# Mutating a minibinder against a single-stranded DNA-binding protein

The target was single-stranded DNA-binding protein from Bacillaceae.

Target sequence: MINQVTLVGRLTKDPQMRYTADGKAVLNVTLAVNRQFKNQGGDYEADFVLCTMWKRAAENTAKYCNKGSVLGVVGRIQTRNYDNETGKKVYVTEVVAEQVKFLDGRPVQQQPFPAKPQTQTVPQEQRPAQQPQQRSSEVDQTLPVF

Starting binder: QSSREERLIRKARRIRRQLRNPMYQYAEENGLSDKELDRLLDEAAERFLKENLPAGSYFSDVDIFSKIQDKFEELLNQ

Structure prediction before any mutation:
């Protein structure tokens, strides 16, 4: 059986994590995914996809992302239901995330270093800047040290 | 301009309909009936339009979704 979805989109609001009664971290977010074609009115429309994230993915997304952050999500479609106050079933379709990648790479910013073990120079600490950085090619020269 | 306003109204109505599925989480958590959910979403969209007409700026689908969602959450907290 095959059930896989891969999405790249933006958060519609700041994530707010919560815990279930049995203590698991959970995050429900909506991901806005732009269509690649215009409608008859000349506009690009977006699809708004409910995503549920658990455990470390929930914690990391809540910690590192804000409204407008760009995420890559790999997961599966899940349908669930609940009974409303009149006893009717309400069906909800969602993507349950299995992998989340933070794709919001702003060219001027990271000085302070984003999601990688970083730490610290400054920017972030500020400021721009002043936080940590690590090795990728060029940045390598920057972070360890130097 | 009247055609710019008509476009914003049409987009807001379309986006309001797309909000329904993502907002079921809030409906479930707050014990809302389908009628209450629809009423709050309709009011949220109406407040968005009231604040942004006559249309002076372009709004993307994401902007409209986010702003209507903010109004919906404000209404839930009343």
């Amino acid at each position: 059986m095959i059930n896989q979805v891969t999405l790249v989109g933006r958060l519609t609001k700041d994530p707010q994590m919560r815990y279930t009664a049995d203590g698991k971290a959970v995050l429900n977010v909506t991901l806005a995914v732009n269509r690649q074609f215009k409608n008859q009115g000349g506009d690009y429309e977006a699809d708004f996809v409910l995503c549920t994230m658990w455990k470390r993915a929930a914690e990391n997304t809540a910690k590192y992302c804000n409204k407008g952050s760009v995420l890559g999500v790999v997961g599966r479609i899940q349908t669930r239901n609940y009974d409303n106050e009149t006893g009717k079933k309400v069906y909800v379709t969602e993507v349950v995330a299995e992998q989340v990648k933070f794709l919001d790479g702003r060219p001027v910013q990271q000085q302070p270093f984003p999601a990688k073990p970083q730490t610290q120079t400054v920017p972030q600490e500020q400021r721009p800047a002043q936080q940590p950085q690590q090795r990728s090619s060029e940045v390598d020269q920057t972070l360890p040290v130097f | 301009q009247s055609s710019r306003e008509e476009r914003l109204i049409r987009k807001a109505r379309r986006i309001r309909r797309q909000l329904r599925n993502p907002m079921y989480q809030y409906a479930e958590e707050n014990g809302l009936s389908d009628k209450e959910l629809d009423r709050l979403l309709d009011e949220a969209a109406e407040r968005f339009l009231k604040e942004n007409l006559p249309a002076g700026s372009y709004f993307s689908d994401v902007d409209i979704f986010s702003k209507i969602q903010d109004k919906f959450e404000e209404l839930l907290n009343q």

Every structure and binding outcome described here was computed, and none was measured experimentally.

## Trial 1: Q18A

If Q18A were made, predicted binding would be essentially untouched, so the starting design remained the incumbent. In the binder's first helix, Gln18 had hydrogen-bonded to the backbone of target Ala46 and rested against target Phe48. Alanine kept the Phe48 contact but gave up the hydrogen bond, and binder Pro22 came off target Thr30. Neither loss appeared to cost much.

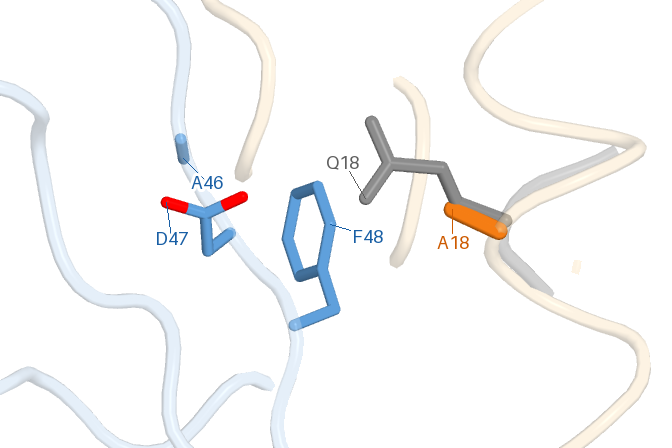
Q18A beside target Ala46, Asp47 and Phe48, with the old side chain in gray, the new one in orange and target residues in blue. These views use one predicted model apiece and draw its polar contacts as dashes; only those that persist from model to model count as bonds in the text.

## Trial 2: A27M

With A27M, the target was predicted to be held about equally tightly, and the mutation was not kept. Ala27, in the binder's first helix, only grazed target Tyr82. Methionine reached toward target Asn84 and Val90 as well, but settled firmly against none of them.

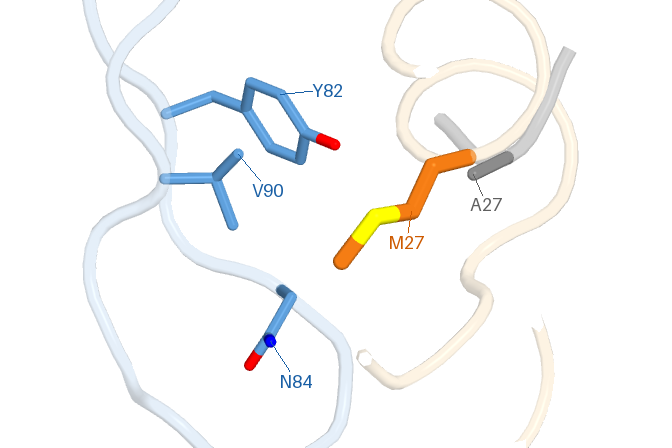
A27M with target Tyr82, Asn84 and Val90.

## Trial 3: F65L

F65L was predicted to be severely detrimental to binding relative to the incumbent, and was discarded. From the binder's third helix, Phe65 had lain against target Thr12, Thr30 and Phe48. With leucine, the binder could not be placed reliably on the target, which suggested that a smaller, branched hydrophobe could not stand in for the flat ring.

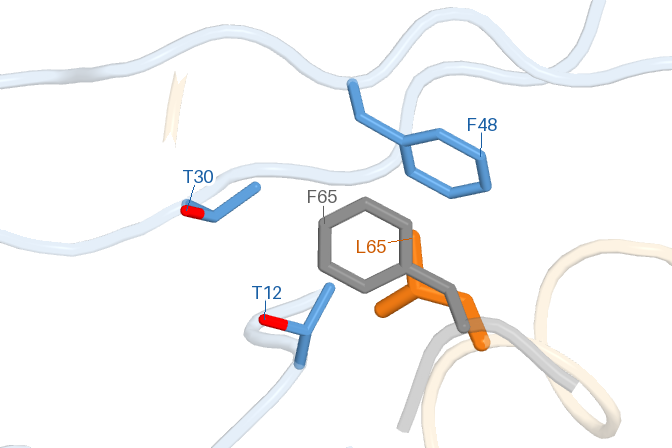
F65L with target Thr12, Thr30 and Phe48.

## Trial 4: G31Y

If G31Y were made, modelled binding would hardly change, and the incumbent stood. Gly31 sat in a binder loop, just within reach of target Glu85. Tyrosine made the same glancing contact, so its bulk added no real interface.

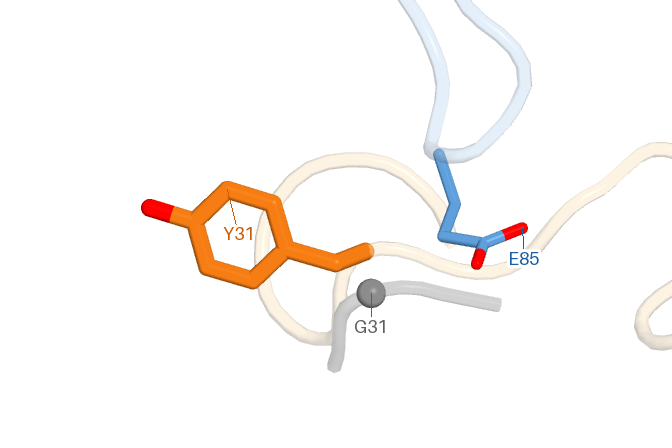
G31Y near target Glu85.

## Trial 5: F65K

With F65K, the target was predicted to be held far more weakly, so phenylalanine stayed. Again no dependable model of the complex emerged. The patch formed by target Thr12, Thr30 and Phe48 offered no countercharge, and lysine probably added the cost of burying a charge to the loss of the ring.

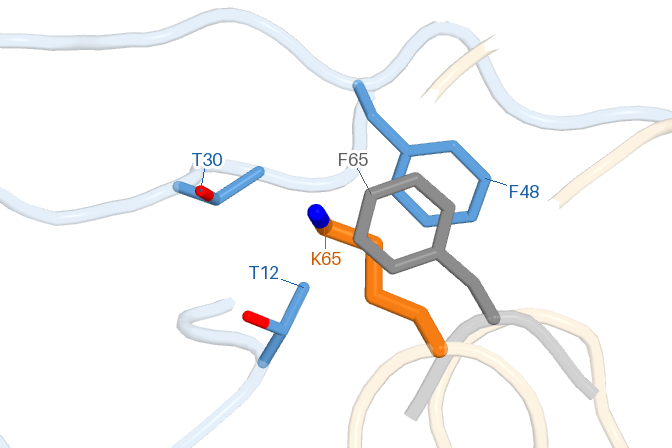
F65K with target Thr12, Thr30 and Phe48.

## Trial 6: A27S

A27S was computed to be detrimental to binding and was dropped. Like alanine, serine only brushed target Tyr82, and binder Asp34 even gained a hydrogen bond to target Asn84, so the contacts did not explain the decline. Alanine and the tolerated methionine both favor helices more than serine does, which may have mattered here.

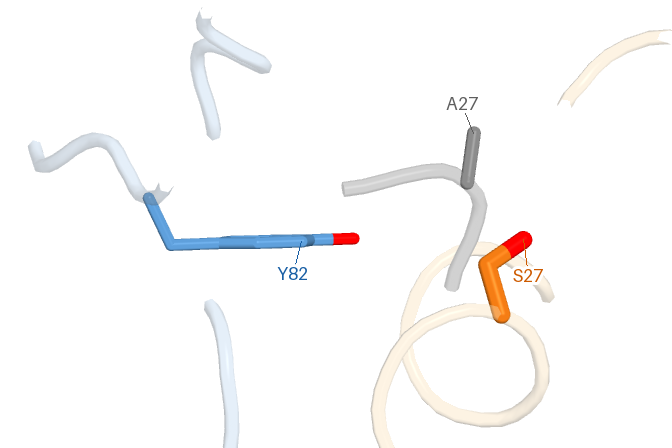
A27S near target Tyr82.

## Trial 7: R14S

If R14S were made, predicted binding would be compromised, so the incumbent kept its arginine. Arg14, in the binder's first helix, had lain along target Glu45 and formed a salt bridge with it. Serine found no lasting partner, and binder Asp61 lost its packing against target Glu45 and Phe48. New hydrogen bonds elsewhere, to target Asn28, Asn84 and the Phe48 backbone, apparently did not compensate.

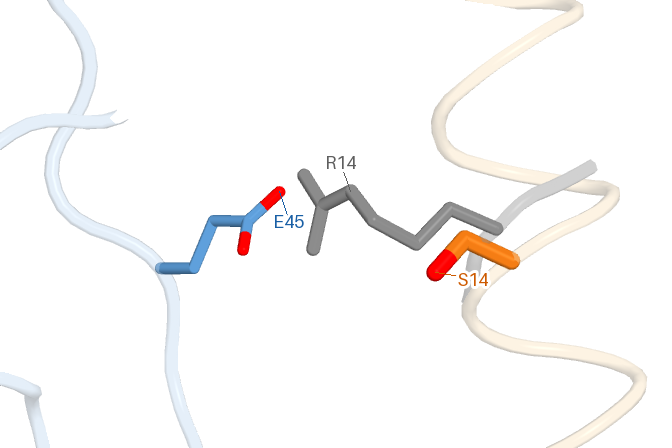
R14S near target Glu45.

## Trial 8: S66M

With S66M, the target was predicted to be held more tightly, and this design became the incumbent. Ser66, in the binder's third helix, had hydrogen-bonded to the backbone of target Thr12. Methionine instead nestled against target Thr12 and Lys67, whose methyl group and aliphatic stem could plausibly suit a nonpolar neighbor.

The pose also moved, so the gain may not have been purely local. Binder Tyr24 traded target Val90 for Tyr82, binder Asp34 hydrogen-bonded to target Asn84, and binder Asp61 settled against target Ala46. Binder Gln18 and Asn21 lost their hydrogen bonds to the target backbone.

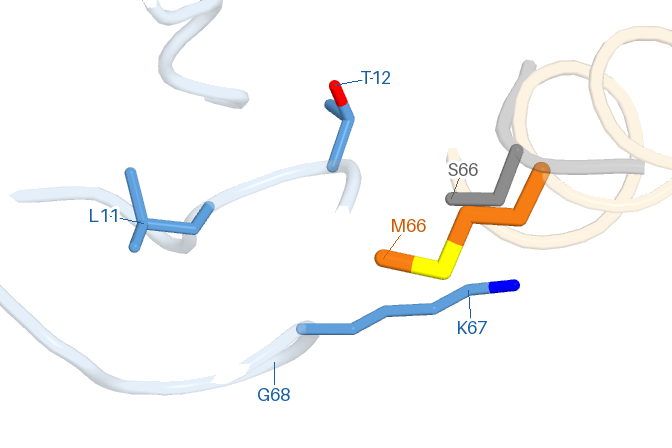
S66M with target Leu11, Thr12, Lys67 and Gly68.

## Trial 9: F65M

Relative to the new incumbent, F65M was predicted to be detrimental to binding, and was rejected. Binder Phe65 had contacted target Thr12 and Phe48; methionine reached both and Thr30 too. Hydrogen bonds appeared along the binder's first helix, but binder Asp61 left target Phe48, and binder Gln69 lost its bond to the target Thr12 backbone. Together with leucine and lysine, this pointed to a preference for the rigid aromatic ring.

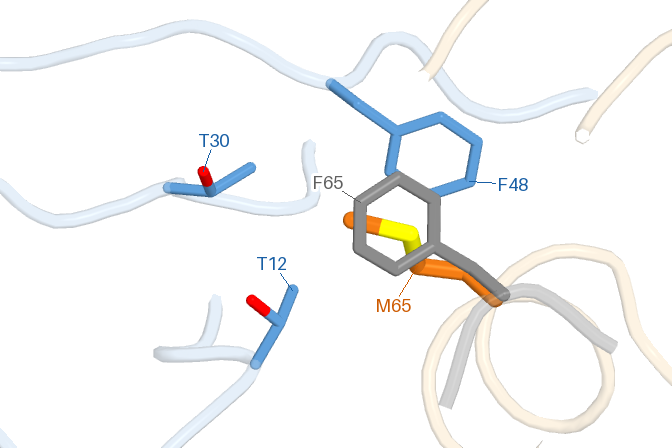
F65M with target Thr12, Thr30 and Phe48.

## Trial 10: Y24H

If Y24H were made, computed binding would stay about the same, and the mutation was not carried forward. Tyr24, in the binder's first helix, had leaned on target Tyr82, which the smaller histidine only skimmed. The pose shifted and binder Gln69 gained a hydrogen bond to target Thr12, perhaps offsetting the looser ring contact.

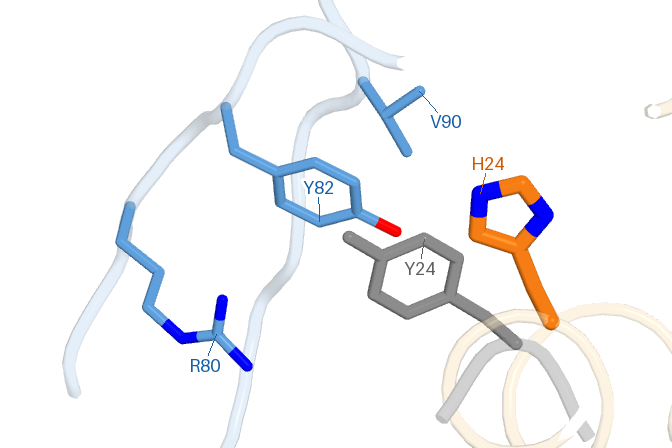
Y24H with target Arg80, Tyr82 and Val90.

## Trial 11: Y24W

With Y24W, the target was expected to be held about as tightly as before, so tyrosine stayed. In a shifted pose, tryptophan kept the packing against target Tyr82, hydrogen-bonded to it and also lay against target Arg80. Since smaller and larger rings fared alike, ring size seemed to matter little here.

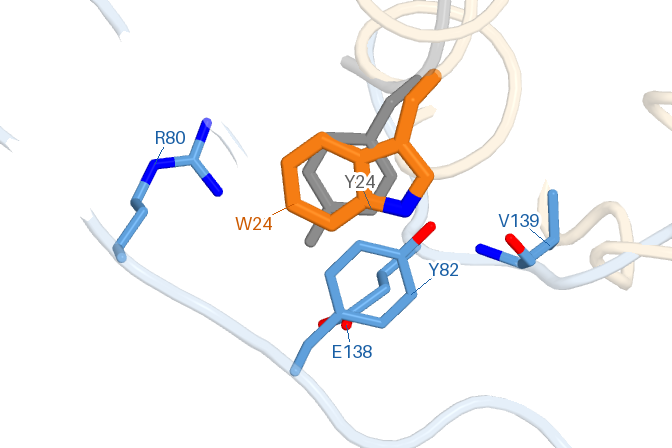
Y24W, with the old binder laid onto the new pose, beside target Arg80, Tyr82, Glu138 and Val139.

## Trial 12: P22E

P22E was modelled as detrimental to binding and was set aside. Pro22, in the binder's first helix, had sat against target Thr30. Glutamate kept that contact and added a hydrogen bond to it, while the pose moved. The contacts gave no clear cause, though a carboxylate may have been costly to bury near target Phe48, or proline may have helped shape the local backbone.

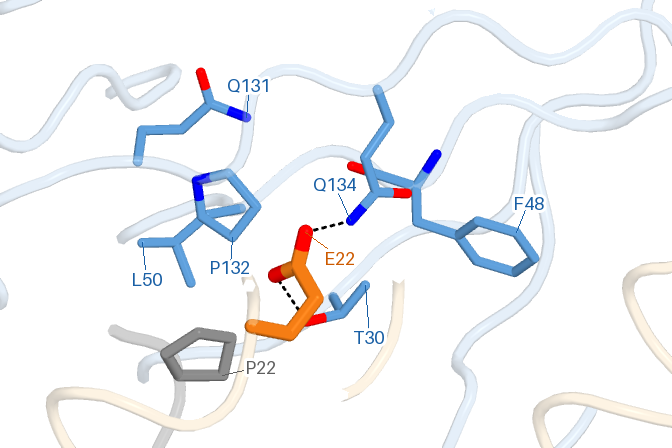
P22E with target residues including Thr30, Phe48 and Leu50.

## Trial 13: V62Y

If V62Y were made, predicted binding would be largely unaffected, and the incumbent was retained. Val62, in the binder's third helix, had touched target Ala32 and Phe48. Tyrosine left Phe48, spread over target Arg10, Leu11, Thr12 and Ala32, and hydrogen-bonded to the target backbone at Leu11 and Gly68. Binder Asn21 and Tyr24 also gained contacts, but binder Asp70 lost its salt bridge to target Lys67. Gains and losses may have cancelled.

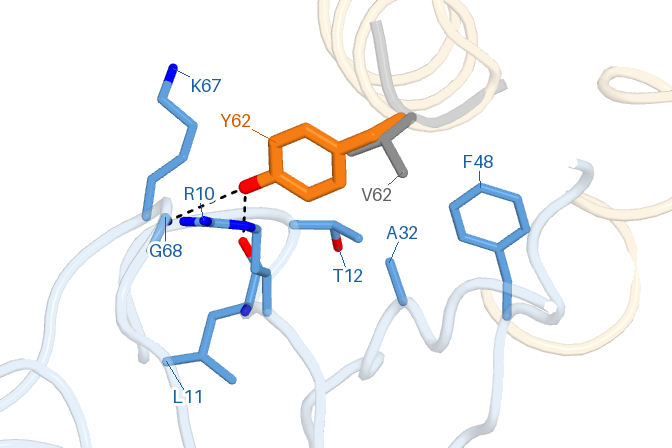
V62Y with target Arg10, Leu11, Thr12, Ala32, Phe48, Lys67 and Gly68.

## Trial 14: S33R

With S33R, the modelled hold on the target was about equally tight, and serine was retained. In the binder's loop, Ser33 had scarcely reached target Glu85. Arginine lay against it but formed no salt bridge, despite the opposite charges. Elsewhere the binder gained contacts with target Thr30 and Thr12 and lost packing against target Ala46.

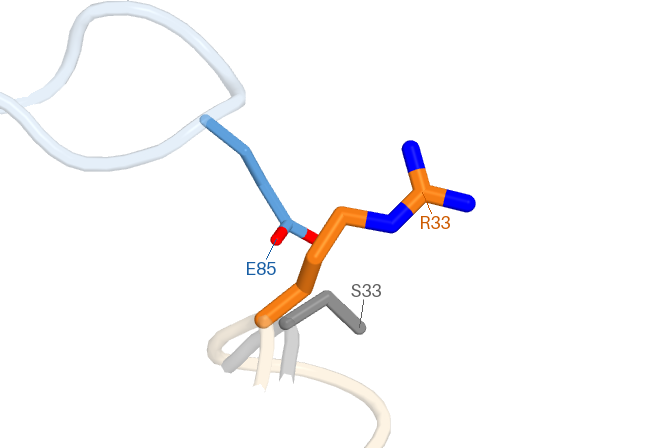
S33R near target Glu85.

## Trial 15: M66I

M66I was predicted to be neutral for binding, so the incumbent kept methionine. Isoleucine covered the same target residues, Thr12 and Lys67. Binder Asn21, Phe65 and Gln69 picked up contacts, while binder Tyr24 left target Tyr82. The tie suggested that position 66 rewarded nonpolar bulk more than methionine's particular shape.

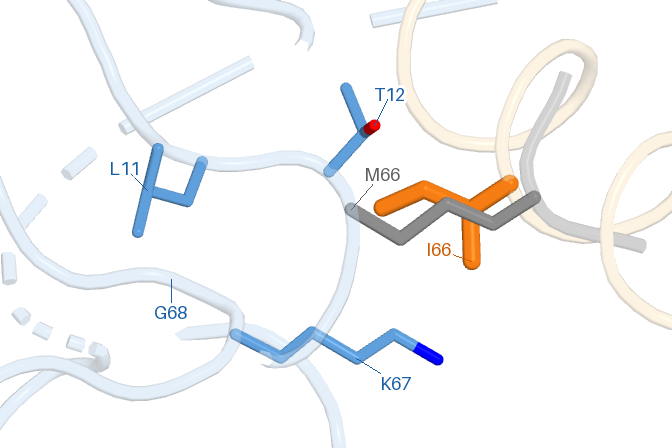
M66I with target Leu11, Thr12, Lys67 and Gly68.

## Trial 16: L76V

When L76V was made, predicted binding improved, and this design became the incumbent. Neither leucine nor valine at this site in the binder's third helix made lasting contact with the target. Elsewhere, binder Asn21 hydrogen-bonded to the target Thr93 backbone, binder Gln25 bonded to target Arg80, and binder Tyr24 met target Val92, while binder Asp61 lost its packing against target Ala46. The effect was presumably indirect, perhaps through the seating of the helices, but the contacts did not establish how.

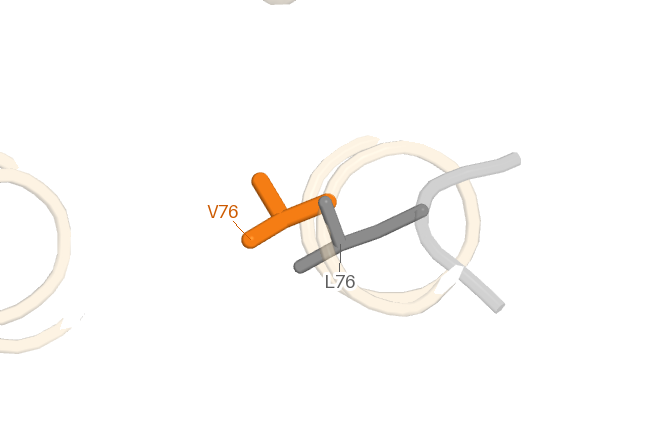
L76V, with no target residue close enough to be drawn.

## The resulting design

The best design carried S66M/L76V. It was predicted to bind far better than the starting binder, and its interface was modelled with confidence.

Final binder: QSSREERLIRKARRIRRQLRNPMYQYAEENGLSDKELDRLLDEAAERFLKENLPAGSYFSDVDIFMKIQDKFEELVNQ

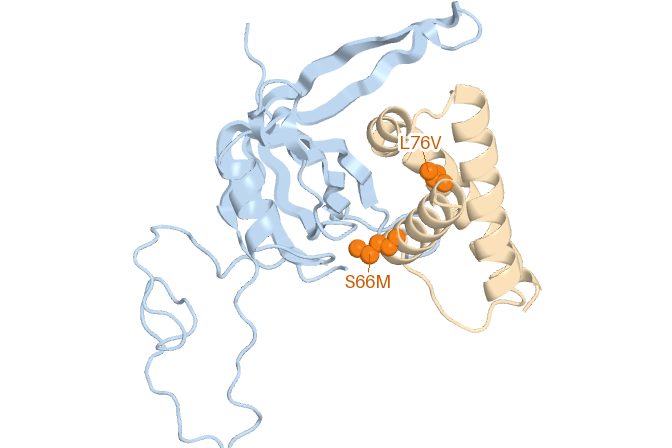
The whole final complex, with the target in pale blue, the binder in pale orange and the S66M/L76V side chains as orange spheres.

## What this target wants from a binder

Most clearly, the predictions favored phenylalanine at binder position 65, against target Thr12, Thr30 and Phe48. Beside it, they favored methionine or isoleucine at 66, covering target Thr12 and Lys67. On the binder's first helix, they preferred Arg14 paired with target Glu45, and Pro22 against target Thr30 and Phe48. Away from the interface, they preferred valine to leucine at binder position 76.

In the final model, binder Glu29, Asp70 and Glu73 formed salt bridges with target Arg18, Lys67 and Lys13, respectively, while binder Ile15 and Asp61 helped enclose target Phe48. None of these positions was mutated, so their importance remained untested.

Larger side chains at binder positions 24, 27, 31, 33 and 62 brought no predicted gain, even when they added contacts, and Gln18 could be trimmed to alanine. The predictions argued against serine at 14 or 27, glutamate at 22 and, above all, giving up the aromatic ring at 65.